Side-chain substitutions in a minibinder against a Paracholeplasma protein

The target is a putative bipartite prolipoprotein diacylglyceryl transferase and phosphatase domain protein from Paracholeplasma, of which this sequence may be one domain: MIDTVLFDLDGTLVDTNELIIDTVDHVFKTHLKQHQLEREDYIKFIGPTLRESFLNYAKSEAEIDYLIKAYKEKNLELHDHYVKAFEGASLLLSELKKEGYQLAIVSSKMNHMVRRGLAVTNLISFFDVIIGSDDVIKHKPDKEPILKALSFFKEVKKAIYVGDHPNDIMAAKNANIMSCGMNYSLHKEALLKANADFYIDSLIQLKEVLQHV

The starting design is a minibinder of 69 residues: MIKLPRISDLEKFTKEQRQEIYKLWMEGHEKYFQIFLEKRGSEDYEEALEEFAEEFNEKLKELMEELKQ

Here is the predicted structure of the unmutated complex.
Amino acid sequence: MIDTVLFDLDGTLVDTNELIIDTVDHVFKTHLKQHQLEREDYIKFIGPTLRESFLNYAKSEAEIDYLIKAYKEKNLELHDHYVKAFEGASLLLSELKKEGYQLAIVSSKMNHMVRRGLAVTNLISFFDVIIGSDDVIKHKPDKEPILKALSFFKEVKKAIYVGDHPNDIMAAKNANIMSCGMNYSLHKEALLKANADFYIDSLIQLKEVLQHV
Amino acid sequence: MIKLPRISDLEKFTKEQRQEIYKLWMEGHEKYFQIFLEKRGSEDYEEALEEFAEEFNEKLKELMEELKQ
């Protein structure tokens, strides 16, 4: 019986897809003008860490650091206007807390920005544990972020990781826990190829998954 | 920046000791977030966050040393 549920934030609980896309577009148009990228290229920035995403476009670690800073400044400017919870998020999380589930966020985003997204959408109070990119050395698809989140709980019987990126599914597999993919993912084809244990169309459907495993 | 305890370092502690470390760690992130909200857009924004992070990292290190006995 699953007693612990871990969630990705962006693209899973909160809809930040257009925020990320428009922020990346700004960074490229301002600082990487030699690259002529399309929307499909920007979508690849949803999921990985910013450092991982900028590796293919920067000439040095110093340039990556500069691009990350530029991204963060623009993202901060746009954030609160763009960020909305996916339908059913608050209802699901409220019901899971009432039923005694242990809840965690495991995200490739910096911890304070994870907290900002959760605060803006009024979801922050549901989570016992929040792991951001600054809380780990190795990032998804490595198991470290998931294992670190699980270690915060005194006891974990069985856990599931809910995400929208193939890295989420692979991280769960590497950590030997169950996985659930969200069918509304912008990474749908790659997500399906990652072969999660479950796929659901809406967050509230997770209740049915948890009741039958 | 708030520094990570390595998993290998955390494995040396009991579950009860790890709970104390994790509680302090999450409190650090909460305070960092509060400073971020209060100082965003100010001239000393990045400096304030770095100063807090350095002080917090020392506090966390001290707790971990105390728990080792």

The site mixes charged and nonpolar groups. The binder's first helix lies against target Asp135, Val136, Ile137, Glu144 and Lys148. Its second helix presents a row of aromatic side chains to a surface running from target Phe152 to His112, Arg116 and Leu76, and its third reaches target Lys69. Nothing here has been assayed; all structures and effects on binding are a model's predictions. Each candidate carries substitutions in the binder and is compared with the reference, the best design up to that point.

The first candidate is Leu4Ala/Trp25Tyr. Leu4 rests on target Asp135, Val136 and Ile137, while Trp25 hydrogen-bonds to Asp135 and touches target Lys148 and Phe152. The pair is computed to be strongly unfavorable, and the starting design is kept. The candidate has no reliable placement on the target. Both side chains shrink, so lost packing around Asp135 is a plausible cause, although their effects cannot be separated.

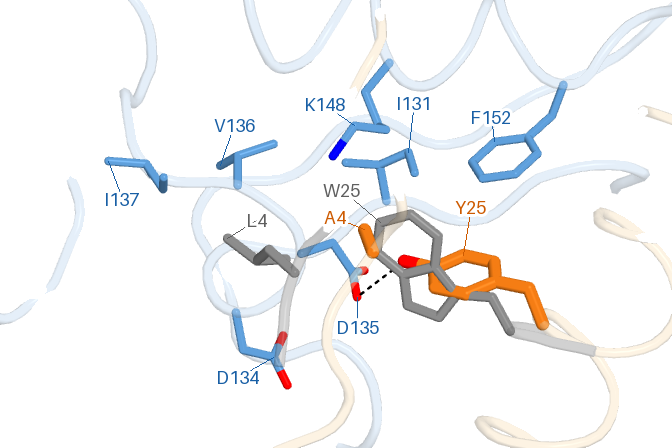
Leu4Ala and Trp25Tyr near target Asp135, Ile137, Lys148 and Phe152, with old side chains gray, new ones orange and target residues blue. In every panel, a dashed line is a polar contact in that particular model; only those that persist from model to model count as bonds in the text.

Glu46Tyr replaces a third-helix carboxylate that forms a salt bridge with target Lys69 but also lies near the like charge of target Glu73. This candidate ranks lower and is set aside. Its bound position is uncertain, but the result suggests that the salt bridge is worth more than any relief of repulsion.

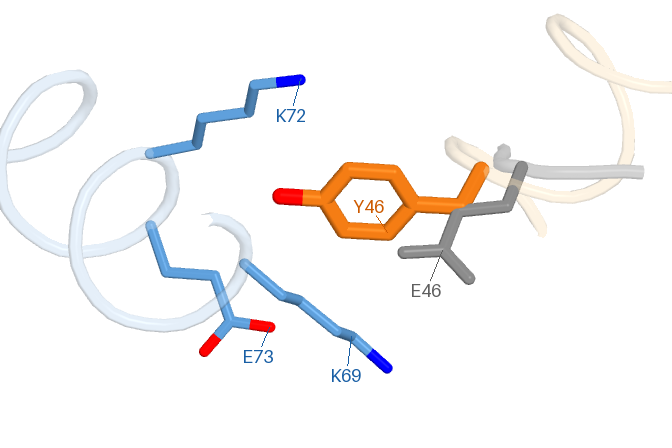
Glu46Tyr beside target Lys69, Lys72 and Glu73.

Met26Arg alters a second-helix residue that only grazes target Arg115 and Ile130. The substitution is predicted to strengthen binding, and the candidate becomes the reference. Arg26 makes light contact with target Arg115 and Asp128, while binder Trp25 loses its packing against target Phe152. Attraction to Asp128 may outweigh the nearby positive charge, though such faint contacts offer only a partial explanation.

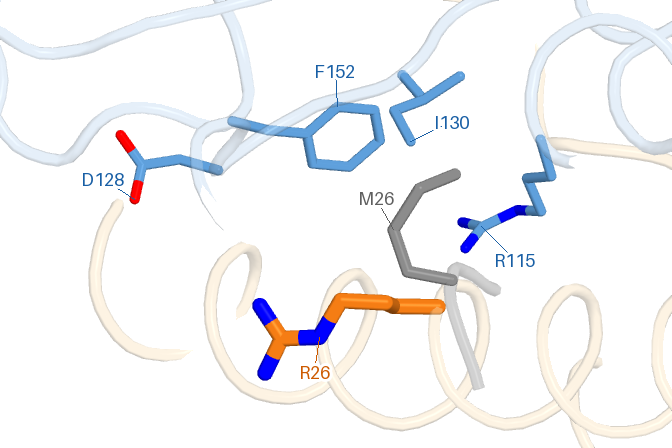
Met26Arg with target Arg115, Asp128 and Ile130.

Glu16Phe/Arg26Lys/Tyr32Arg/Phe36Pro falls entirely within the second helix. Glu16 brushes target Lys154 and Arg26 has the light contacts just described. Tyr32 leans on target His112, and Phe36 sits among target Leu76, His112, Met113 and Arg116. The combination is predicted to be severely damaging and is dropped. No dependable complex emerges. Proline may distort the helix as well as remove an aromatic contact, and Arg32 brings positive charge toward a basic patch, but no single cause is isolated.

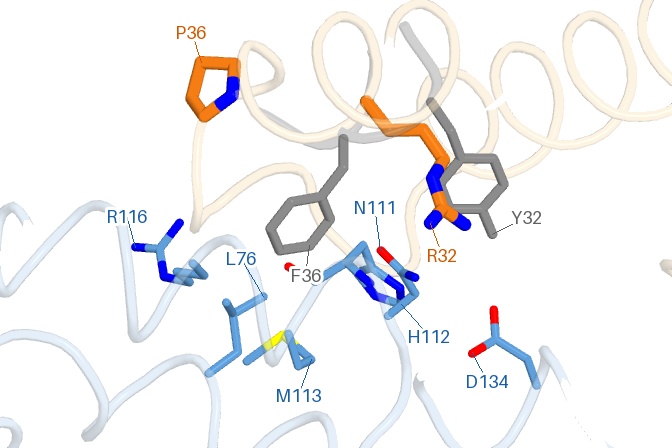
Phe36Pro and Tyr32Arg, laid onto the reference pose, near target Leu76, His112, Met113 and Arg116.

Leu10Tyr/Arg40Glu changes two loop residues: Leu10 contacts target Phe152, and Arg40 lies close to the like charge of target Arg116. The candidate ranks higher, and both substitutions are carried forward. Tyr10 now lies against target Lys148 and Ser151, and Glu40 against target Leu76. The binder's amino-terminal contacts also shift. Lys3 gains target Met110 and Asp134, and Arg6 gains Asp134, while Leu4 leaves Lys148 and Phe152 and Pro5 loses its backbone hydrogen bond to Lys148. Relief of the repulsion between arginines is a reasonable inference, but the repacking may contribute as well.

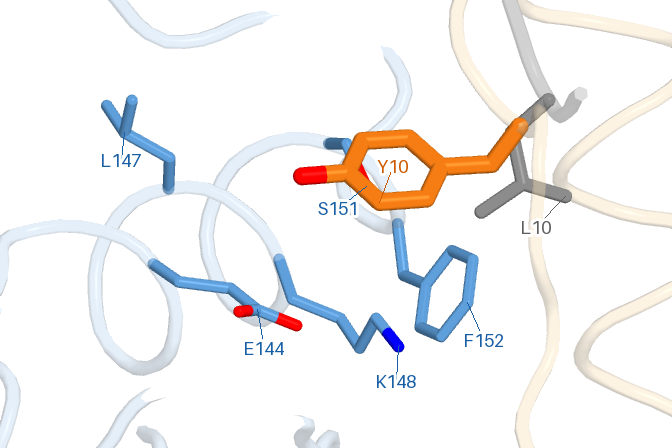
Leu10Tyr among target Leu147, Lys148, Ser151 and Phe152.

Arg26Lys/Glu40Asp preserves both charges on shorter side chains. In the current reference, Arg26 touches target Asp128 and hydrogen-bonds to its backbone, while Glu40 meets target Leu76. Binding is predicted to weaken greatly, so the reference stands. The model cannot place this candidate with confidence. Charge alone appears insufficient at one or both positions, where reach or hydrogen-bond geometry may matter.

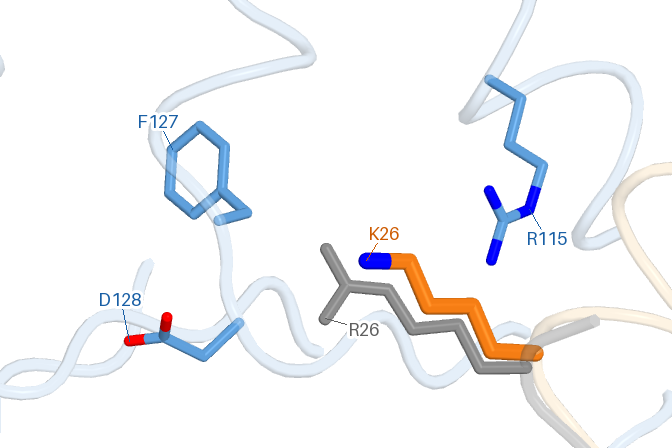
Arg26Lys beside target Arg115, Phe127 and Asp128.

In Lys3Arg/Tyr10Phe/His29Asn/Tyr32Phe, every replaced residue is at the interface. Lys3 contacts target Met110 and Asp134, Tyr10 target Lys148 and Ser151, and Tyr32 target His112. His29 rests on target Asn111 and hydrogen-bonds to target Asp135. This set ranks far lower and is not retained. With no trustworthy bound structure, the cause remains open: asparagine may fail to reproduce the histidine's hydrogen bond, or either tyrosine hydroxyl may be missed.

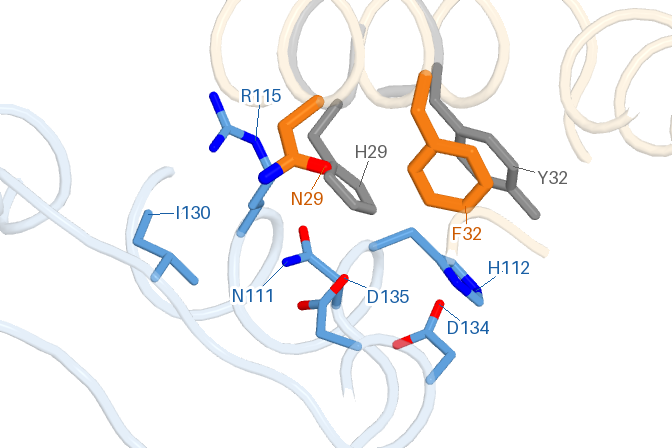
His29Asn and Tyr32Phe near target Asn111, His112 and Asp135.

Pro5Phe/Ile7Glu/Ser8Met/Phe33Tyr involves the first helix, the following loop and the second helix. Pro5 and Ser8 have no persistent partners. Ile7 touches target Phe152 and makes a backbone hydrogen bond to target Lys148, while Phe33 contacts target His112, Arg115, Arg116 and Ala119. The set is computed to be favorable and gives the new reference.

Phe5 now packs against target Asp135, Lys148 and Phe152, with Met8 also reaching Phe152. Glu7 merely skims target Ile137, and the backbones of Phe5 and Arg6 take over the bonding to Lys148. Tyr33 keeps the old ring's partners except Ala119. Binder Trp25 regains a hydrogen bond to Asp135, while Met1 and Lys3 withdraw from target Met110, and Lys3 from Asp134 too. Fuller nonpolar coverage of Phe152 probably helps, although the credit belongs to the set as a whole.

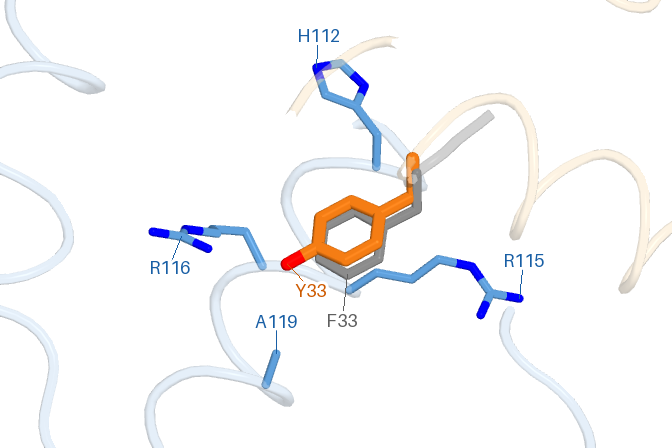
Phe33Tyr with target His112, Arg115, Arg116 and Ala119.

Phe5Tyr/Tyr22Phe/Tyr33Ile alters the two rings just introduced, along with Tyr22 in the second helix. That tyrosine lies against target Val129 and Phe152 and hydrogen-bonds to the backbone of target Ile130. The candidate is computed to be highly unfavorable and is discarded. Its binding mode is unresolved. Phe22 lacks the hydroxyl for that bond, Tyr5 adds one near a partly nonpolar surface, and Ile33 gives up a flat ring, so any of them could contribute.

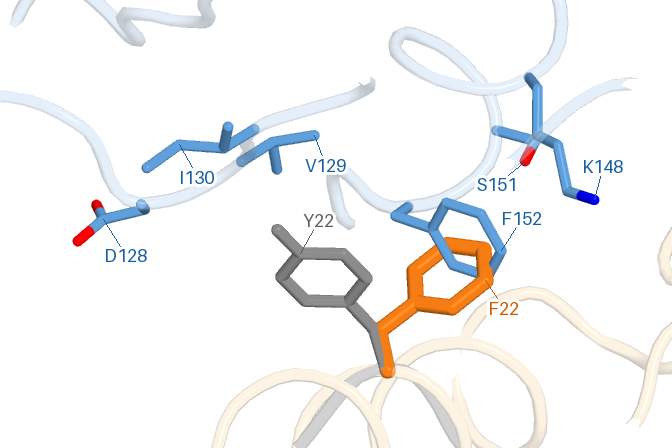
Tyr22Phe, superimposed on the reference pose, near target Val129, Ile130 and Phe152.

Tyr22Leu/Tyr33Ala puts aliphatic groups in place of the tyrosines that face target Phe152 and His112, respectively. The pair is predicted to weaken binding sharply, leaving the reference unchanged. No convincing complex is obtained. The likely cost is reduced contact area at two points along the helix, together with loss of the bond to target Ile130.

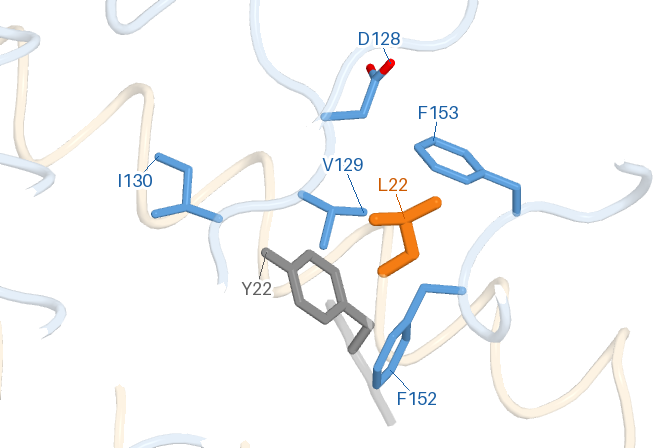
Tyr22Leu beside target Val129, Ile130 and Phe152.

Met1Gln/Phe5Trp/Met8Leu/Glu40Asp comes next. Met1 has no stable contact, Phe5 sits against target Asp135, Lys148 and Phe152, Met8 shares Phe152, and Glu40 touches target Leu76. The candidate ranks lower and is not adopted. Trp5 keeps the backbone hydrogen bond to Lys148 but loses the packing, Leu8 only brushes Lys148, and Asp40 scarcely reaches Leu76. Binder Arg6 also leaves target Ile137. Tyr10 and Gln19 gain hydrogen bonds to the target backbone, and Phe36 gains contact with target Arg116, but these apparently do not repay the looser fit.

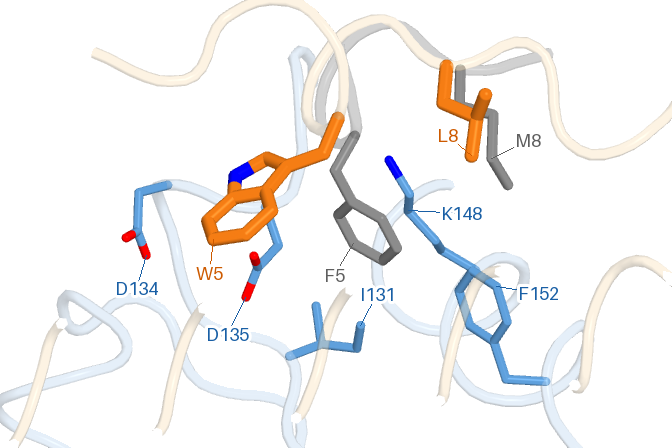
Phe5Trp and Met8Leu near target Asp135, Lys148 and Phe152.

Tyr33Phe/Leu37Tyr removes the hydroxyl from the ring against target His112, Arg115 and Arg116, and enlarges a residue one helical turn away that barely meets Arg116. The pair is predicted to be very damaging, and the reference is kept. Both new side chains have the same partners as the old, so the contacts do not explain the result. Earlier references carry Phe33, which cautions against blaming the hydroxyl alone.

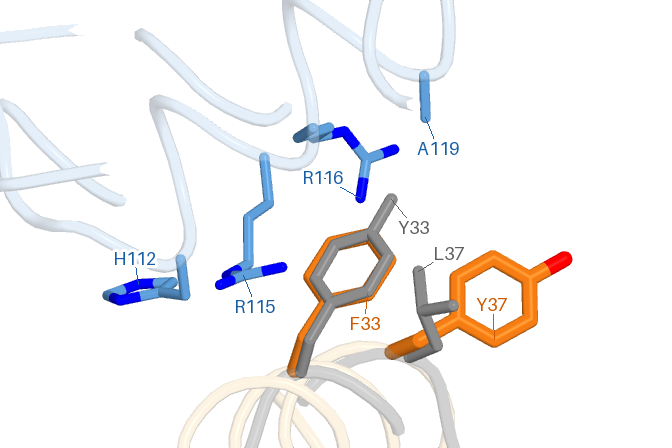
Tyr33Phe and Leu37Tyr with target His112, Arg115 and Arg116.

Tyr22Met/Tyr33Thr exchanges the ring at target Val129, Ile130 and Phe152 for a flexible chain, and the ring at target His112, Arg115 and Arg116 for a short polar one. This candidate ranks far below the reference and is dropped. Met22 retains only Phe152 and Thr33 only Arg115, although binder Gln19 gains a hydrogen bond to the Phe152 backbone. The thinner interface suggests a need for at least one of the tyrosines.

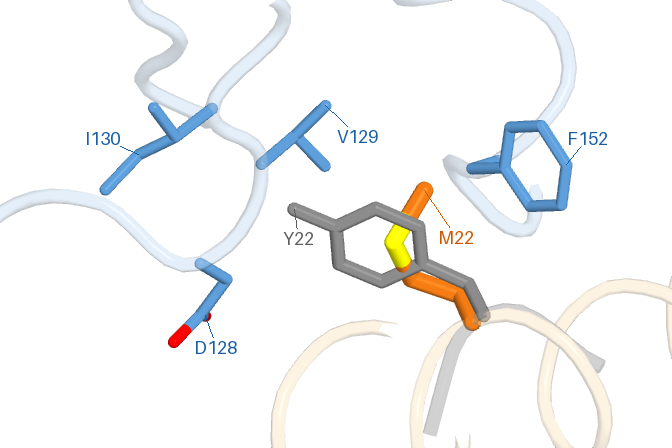
Tyr22Met near target Val129, Ile130 and Phe152.

Arg26Met restores the starting residue where the arginine, in this reference, only lightly touches target Arg115 and Asp128. The reversion is computed to be unfavorable, so Arg26 stays. Methionine still grazes Arg115 but no longer reaches Asp128. Single substitutions in both directions now favor arginine, probably for its polar interaction with the target loop around Asp128.

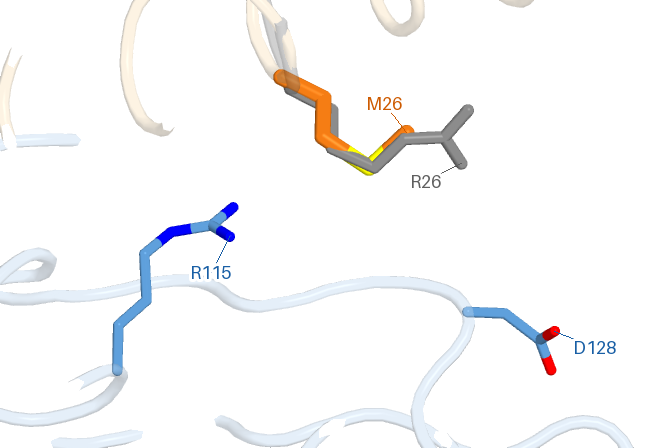
Arg26Met beside target Arg115 and Asp128.

Lys12Asp/Glu20Gln/Trp25Thr changes a loop lysine and a second-helix glutamate, neither in lasting contact with the target, together with Trp25, which touches and hydrogen-bonds to target Asp135. The combination is predicted to be advantageous and becomes the reference. None of the new residues makes a steady contact. Binder Phe5 gains target Ile131, while Arg6 loses target Ile137. Removing the bulky indole may let Phe5 settle more closely, though the charge changes could also matter. The tryptophan is evidently dispensable in this setting, unlike what might be assumed from Leu4Ala/Trp25Tyr, which lacks Phe5 and also trims Leu4.

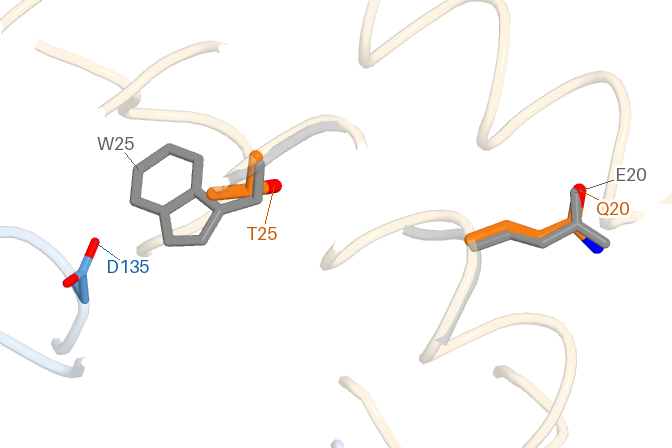
Trp25Thr and Glu20Gln, shown with target Asp135.

Tyr10Trp/Arg18Tyr/Tyr22Ile/Phe36Glu spans the site. Tyr10 contacts target Leu147, Lys148 and Ser151, and Arg18, in the second helix, target Ser151 and Phe152. Tyr22 holds its bond to target Ile130, and Phe36 covers target Leu76, His112, Met113 and Arg116. A large weakening of binding is predicted, and the set is rejected. No credible bound arrangement is found. A carboxylate beside Leu76 and Met113 and the loss of Tyr22 are both plausible liabilities, but neither is tested alone.

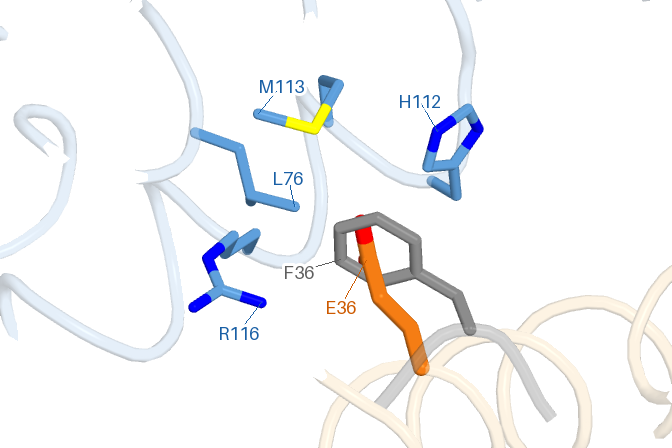
Phe36Glu among target Leu76, His112, Met113 and Arg116.

The best design overall carries Pro5Phe/Ile7Glu/Ser8Met/Leu10Tyr/Lys12Asp/Glu20Gln/Trp25Thr/Met26Arg/Phe33Tyr/Arg40Glu. It ranks far higher than the starting design, and its interface is predicted with confidence.

Its sequence is: MIKLFREMDYEDFTKEQRQQIYKLTREGHEKYYQIFLEKEGSEDYEEALEEFAEEFNEKLKELMEELKQ

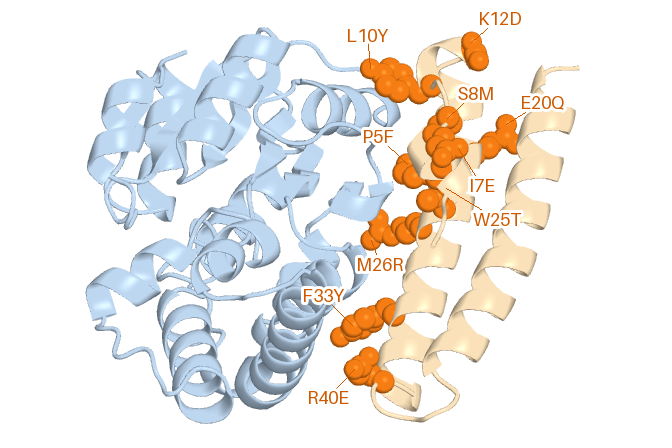
The whole final complex, with the target pale blue, the binder pale orange and side chains that differ from the start as orange spheres.

The predictions favor a binder that covers two target patches with aromatic side chains and makes hydrogen bonds between them. Around target Lys148 and Phe152, the binder supplies a phenyl ring at position 5, a flexible methionine at 8 and a tyrosine at 10, supported by Arg6 and Arg18. Around target His112, Arg116 and Leu76, it supplies the rings of Tyr32, Tyr33 and Phe36, with glutamate at 40. Between the patches, binder Tyr22 bonds to the backbone of target Ile130, Arg26 to the backbone of target Phe127 and Asp128, and His29 to target Asp135. Position 25 can be small in this arrangement.

The preference for Arg26 has the most direct support, since most others are inferred from grouped substitutions. The predictions argue against stripping the rings from positions 22, 33 and 36, placing proline in the second helix, setting a positive charge beside target Arg116, or giving up the acid at 46. They also discourage assuming that similar residues are interchangeable here, because candidates that preserve charge or aromatic character can still rank far lower when length or hydrogen-bonding groups change.